Mutations at the interface of a minibinder and an ATP-binding cassette protein

An isoleucine on a helix, its branched side chain offered to an approaching partner, marked the binding site on the target, an ATP-binding cassette domain-containing protein from Lentilactobacillus parafarraginis. All structures were predicted, and each effect came from comparing computed interfaces rather than from measurement.

Target sequence: MEIRNLTYTFPRSKDPFFRDLNFTIADNEINFLVGRNGVGKTTLIDVILGLRQAKLKIDKTFSYVYINQTLPMLGSITVGEIANLVLGIEYGKYEIELGYLKDKIEEYSFSFLQKRWNKHYQELSGGERKLVQLVLFLQIKRDLVVLDEPTAFLDRENVNNVFHVINANKDRTYLIITHDVRDLLLVNDYHLLSMDNHKIDHEFNKKTFENVNRDNSFLHYFAEV

Starting binder, 86 residues: GKSMKEFAEELIRIIEKAMAHPKKRQYYLEEAQKLSREVKLAFPDDDPKMNVFQMIVMLLGDAVNLGLGNGNLSKVKDMAQRLARA

Predicted complex (target, then binder):
């Protein structure tokens, strides 16, 4: 997926925030997007997804799913009710029974939902809420999956579970915002887009990034610990 | 400026029109997407209610593009009604 000539100006601003950006999101790969807070990662995603109008050319049309921290607003709803909404749309059904999913999704995701099917969303931990969203929305097969800090504020076990679910659902393109360099270790292969000065300043694959980051010169694109 | 409640109520009306006019569902999806861009400009990027609004429009798009019936659209409308009352 090639993005060309991307220029974006915030409403009521006289100067472009993004000025003639050109970069590639690698198809059927996991692409990490990194950079300091305020560099424009979320704005870039919004522009690519058409949530903000900008001047740009994208070399293809694409479907997408965007996973963010939204479902806490639905605290009185059960996991099964959320599953019926999201998966009912994907499978073209009004009602989804848990047993229908047994041969549709991988074993970890099925077991995770089975244990929580009748629980209200408000009874779930923060990590469980993120995993419910990931498990359900990854069943929506779209060309591009956008994950906004899917591991933020999770303990290591839940971070591993998040990437287990991602690695079990690879037949698509991922764009993952992360601030944690350790997330890169949880996938076998990746591409990395780094942002600085409201630009994409580097595009790496795993091999080239590991080679240039031997002295930790690129850690400033990630959160300081 | 418009409140999230006012935006959610407008989205509910768009979904109701899509339910009533099956042959015009793509038109009403485009209206919802225009409204979604207004919401994105009206609220901070990390606003939870704004993010719920964006999810509802995404699910509406999925249902319309898959040609699903009023049962699924009614579930999307229920989420918009919950947002209006939140």

Each step mutated the best design so far, called the parent. Residues belong to the binder unless identified as the target's.

Step 1 put leucine in place of Arg37 and methionine in place of Gln54, and the model suggested far lower affinity than before. On helix 2, Leu37 lay against target Leu51 and Gln53 as arginine had, while position 54 on helix 3 still only grazed target Leu51. These contacts did not explain the loss.

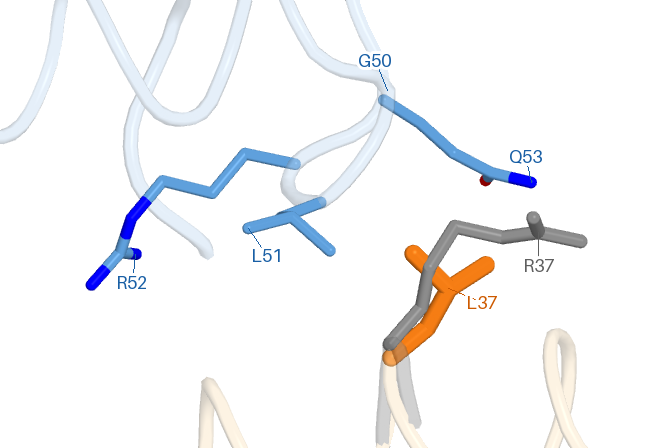
Leucine (orange) in place of Arg37 (gray), with target Leu51, Arg52 and Gln53 in blue. In every panel, a dashed line is a polar contact in that particular model; the description keeps to bonds found in a majority of the models.

Relative to the parent, glutamine in place of Met58 and lysine in place of Leu66 made a better predicted binder in step 2. On helix 3, position 58 exchanged packing against target Val65 and Phe137 for contact with target Tyr66, including a hydrogen bond to its backbone. Lys66 kept leucine's contact with target Ile89 and also reached the acidic target Glu90. Either polar side chain may have suited its surroundings better, and both were carried forward.

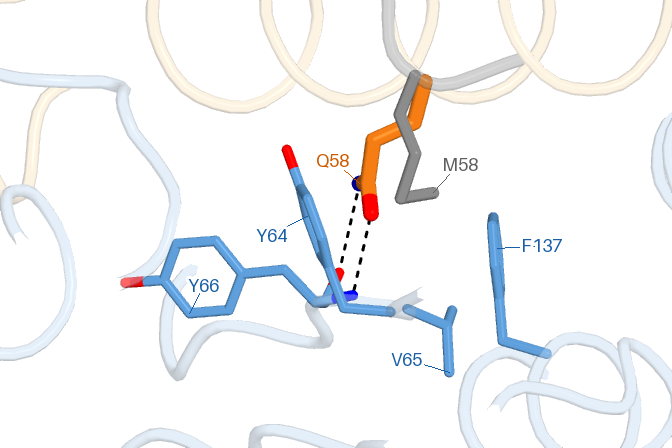
Glutamine in place of Met58, with target Val65, Tyr66 and Phe137.

The step 3 variant, with methionine in place of Ala63 and lysine in place of Arg82, was expected to bind more weakly than the parent. Met63 still met target Ile89, but on helix 4, Lys82 rested against target Leu74, giving up arginine's hydrogen bond to target Ser76 and contact with target Ile77. Added bulk or the missing guanidinium group could have been responsible.

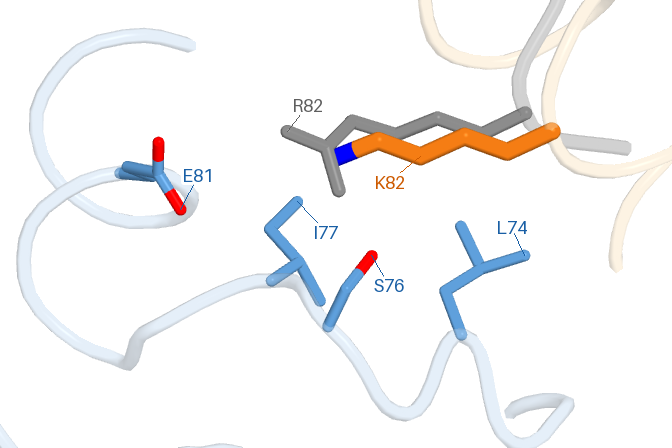
Lysine in place of Arg82, with target Leu74, Ser76 and Ile77.

In step 4, histidine in place of Asn51 and tyrosine in place of Leu68 lowered the modelled affinity. On helix 3, His51 kept the hydrogen bond to target Asn68 but not that to target Thr70. Loop residue Tyr68 covered target Ile89 and Gly92 as before, yet Ala63 and Asn72 lost contacts, perhaps displaced by the larger ring.

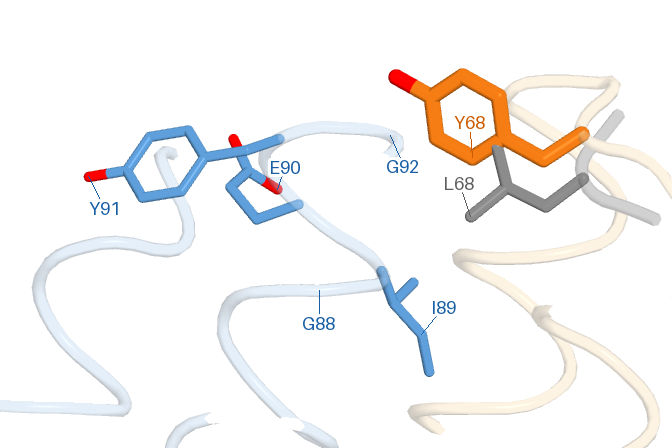
Tyrosine in place of Leu68, with target Ile89 and Gly92.

Arginine in place of Lys40 and phenylalanine in place of Gln54, in step 5, gave a predicted binder about equivalent to the parent, which was retained. Arg40 preserved the salt bridge to target Asp46 but brought its charge near target Arg52. Phe54 settled against target Leu51, which glutamine had only brushed, with no net benefit from the pair.

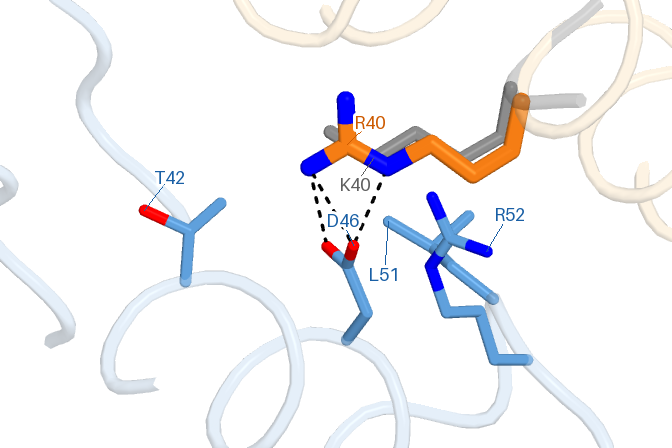
Arginine in place of Lys40, with target Asp46 and Arg52.

With glutamate in place of Leu41 and leucine in place of Asn51, the step 6 variant was expected to bind on par with the parent and was not adopted. Glu41 still lay against target Pro11. Leu51 touched target Asn68 and Thr70 without asparagine's hydrogen bonds, suggesting that packing could substitute for them.

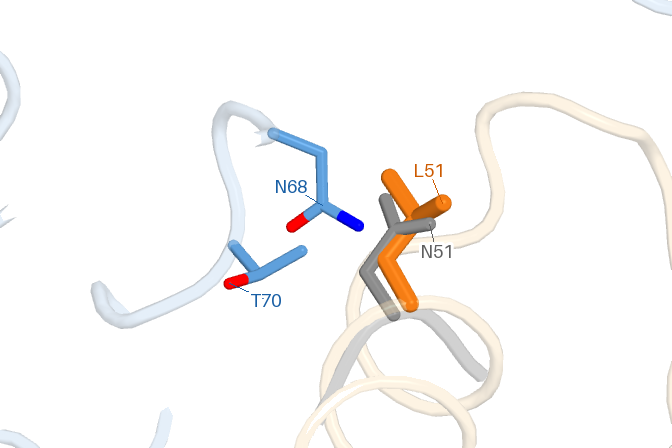
Leucine in place of Asn51, with target Asn68 and Thr70.

Step 7 introduced phenylalanine in place of Asn51 and glycine in place of Asn72, leaving computed affinity far lower. Phe51 met target Asn68 and Gln69 but formed neither original hydrogen bond. Gly72 lost the bond to the backbone of target Lys93 and found no stable partner. An oversized ring, or glycine loosening helix 4, might have accounted for the drop.

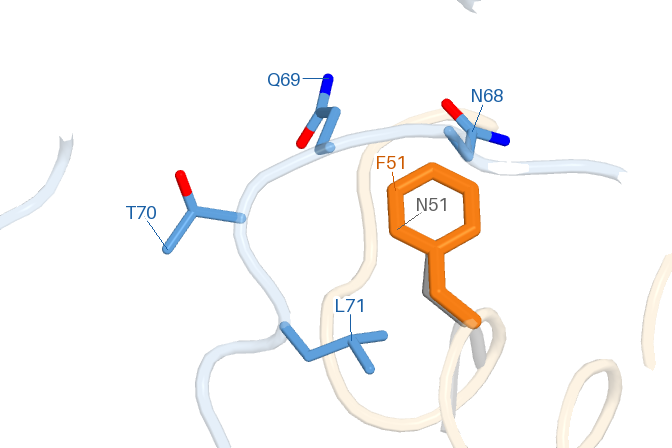
Phenylalanine in place of Asn51, with target Asn68, Gln69 and Thr70.

Relative to the parent, glutamate in place of Asp62 and tyrosine in place of Leu68 made a poorer predicted binder in step 8. The longer acid kept the salt bridge to target Arg142 but reached target Ile89 and approached target Glu90, a possible repulsion. Tyr68 and Ala63 lost contact with target Ile89. As in the earlier Tyr68 variant, Asn72 lost its hydrogen bond.

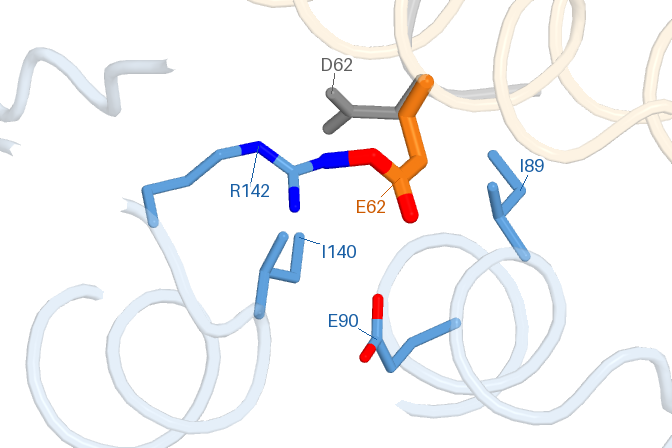
Glutamate in place of Asp62, with target Ile89, Glu90 and Arg142.

The step 9 variant, with leucine in place of Ser36 and leucine in place of Val52, was expected to bind more strongly than the parent. Position 36 remained at the fringe, near target Leu51. Leu52 met target Pro72 and Leu74 as valine had, while Pro48 gained contact with target Leu71 and Lys49 with target Pro72. Lys40 traded packing for a backbone hydrogen bond with target Arg52. Helix 3 may have seated better against the target loop, although neither mutation was tested alone. Both were carried forward.

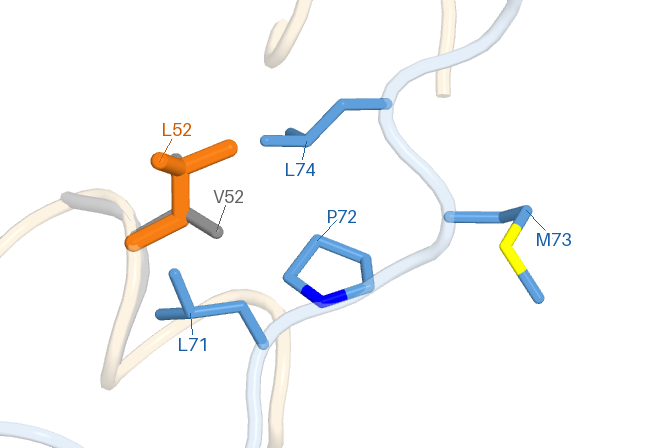
Leucine in place of Val52, with target Leu71, Pro72 and Leu74.

For valine in place of Pro48 and glutamate in place of Gln58, in step 10, the model suggested much lower affinity. Proline had nestled against target Thr70, Leu71 and Pro72, whereas valine only skimmed that loop. Glu58 lost glutamine's hold on target Val65 and Tyr66, possibly because a carboxylate cannot donate a hydrogen bond. The whole binder shifted, and Lys40 lost its salt bridge.

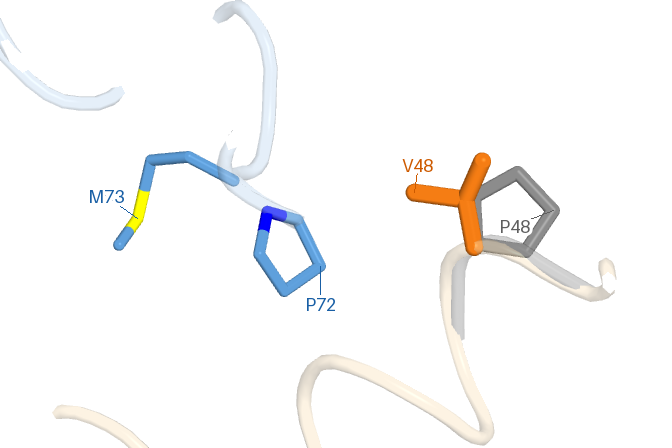
Valine in place of Pro48, with target Pro72 and Met73 and the old binder laid onto the new pose.

In step 11, leucine in place of Met55 and aspartate in place of Lys75 made a far poorer predicted binder than the parent. Leu55 retained contact with target Phe137 and added target Leu71. Lys75 had lain along target Leu85 and Tyr94 and bonded to the latter's backbone. The short aspartate hardly reached either, making it the likelier cause.

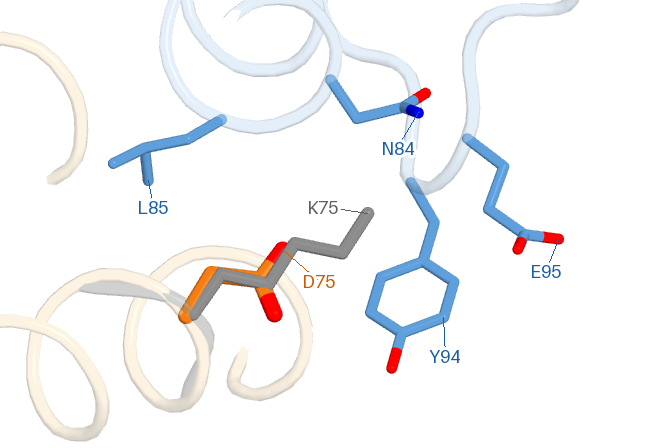
Aspartate in place of Lys75, with target Leu85 and Tyr94.

The step 12 variant carried glutamate in place of Pro48 and leucine in place of Asn51, and was expected to bind far more weakly. It could not be placed reliably, so its contacts were unknown. The original residues had engaged the target from Asn68 to Pro72. Because Leu51 had been tolerated in an earlier variant, suspicion fell mainly on Glu48.

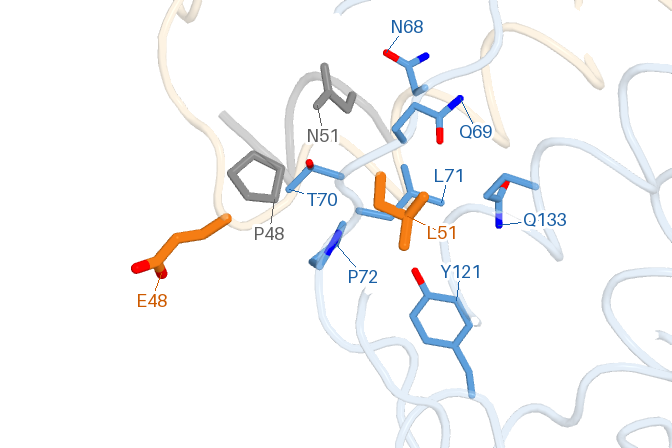
Glutamate in place of Pro48 and leucine in place of Asn51, laid onto the earlier pose beside target Asn68, Thr70 and Pro72.

Step 13 combined alanine in place of Asp45 with glutamate in place of Pro48, and modelled affinity fell sharply. Again no dependable pose emerged. Alanine removed the loop carboxylate that had paired with target Arg52, but the shared Glu48 suggested that a flexible acid was a poor substitute for proline's compact ring.

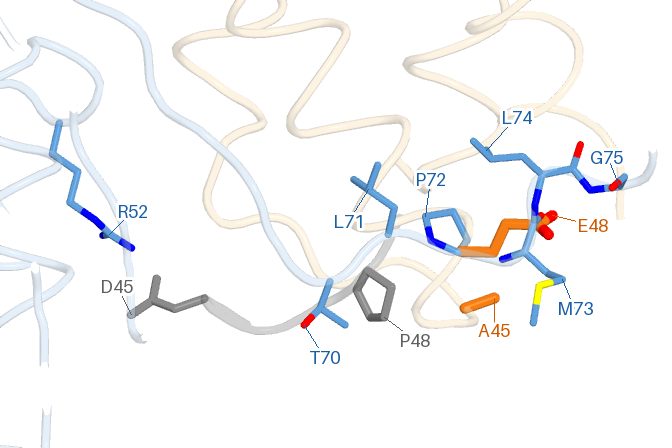
Alanine in place of Asp45 and glutamate in place of Pro48, laid onto the earlier pose beside target Arg52, Leu71 and Pro72.

Compared with the parent, lysine in place of Gln54 and leucine in place of Ala63 gave a much poorer predicted binder in step 14. Lys54 rested on target Tyr66, which glutamine had scarcely reached, and Leu63 kept contact with target Ile89. Although Lys49 parted from target Pro72, the contacts did not explain so large a loss. Crowding at position 63 would have fitted step 3 as well.

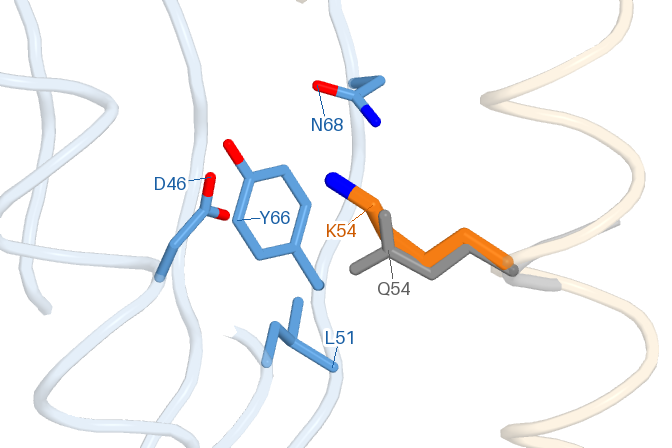
Lysine in place of Gln54, with target Leu51, Tyr66 and Asn68.

With serine in place of Asn51 and glutamate in place of Lys75, the step 15 variant was expected to show far weaker binding. Ser51 touched target Asn68 but lost the hydrogen bonds to it and to target Thr70. Glu75, like aspartate earlier, made only glancing contact with target Leu85 and Tyr94, suggesting that an acid could not stand in for lysine.

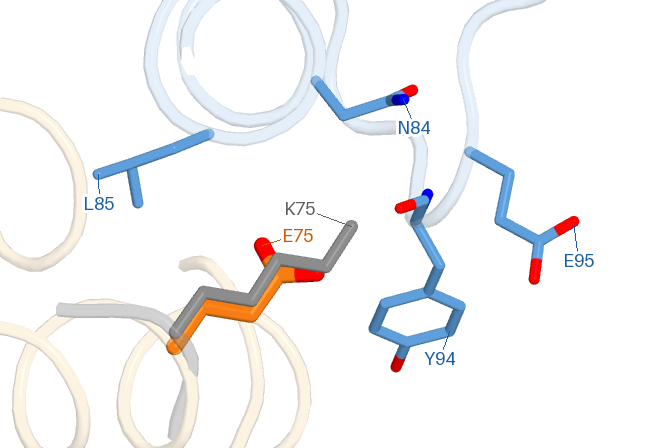
Glutamate in place of Lys75, with target Asn84, Leu85 and Tyr94.

In step 16, valine in place of Leu59 and tryptophan in place of Asn72 left predicted affinity far lower than before. Leu59 had spanned the hydrophobic patch of target Leu85, Val86, Ile89 and Phe137, of which the shorter valine reached only Leu85. Trp72 spread over target Gly88, Ile89, Lys93 and Tyr94 but lacked asparagine's bond to the backbone. Either loss could have outweighed the added packing.

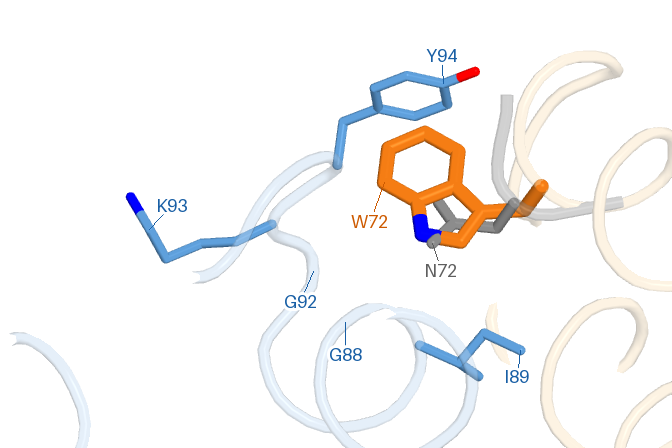
Tryptophan in place of Asn72, with target Gly88, Ile89, Lys93 and Tyr94.

The best design came from step 9 and carried Leu36, Leu52, Gln58 and Lys66. Its interface was modelled with confidence, and it was predicted to bind far better than the starting design.

Final sequence: GKSMKEFAEELIRIIEKAMAHPKKRQYYLEEAQKLLREVKLAFPDDDPKMNLFQMIVQLLGDAVNKGLGNGNLSKVKDMAQRLARA

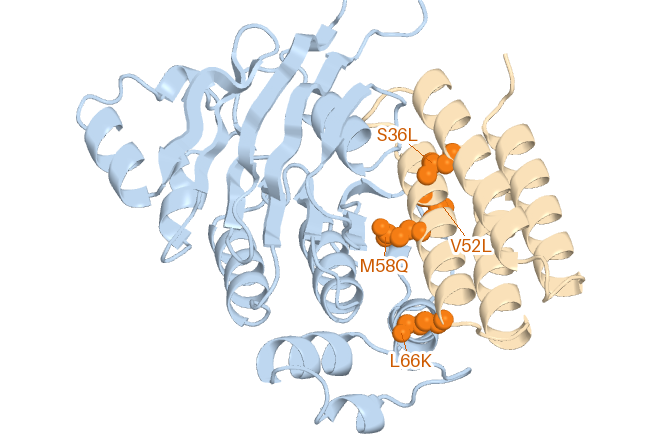
The final complex, with the target pale blue, the binder pale orange and side chains that differ from the start as orange spheres.

Because mutations came in pairs, preferences at single positions remained inferences. The predictions favored a hydrophobic face on helix 3, with Pro48 and Leu52 against the loop around target Pro72, and Met55, Leu59 and a small Ala63 on the patch containing target Ile89 and Phe137. Around this face they favored hydrogen bond donors facing the target backbone, namely Asn51, Gln58, Lys66, Asn72, Lys75 and Arg82. They also retained salt bridges from Lys40, Asp45 and Asp62 to target Asp46, Arg52 and Arg142, respectively. Arginine at 40 and leucine at 51 appeared tolerable. The predictions disfavored variants that replaced Pro48, put acids at 58 or 75, shortened Leu59, enlarged Ala63 or placed aromatic rings at 51, 68 or 72.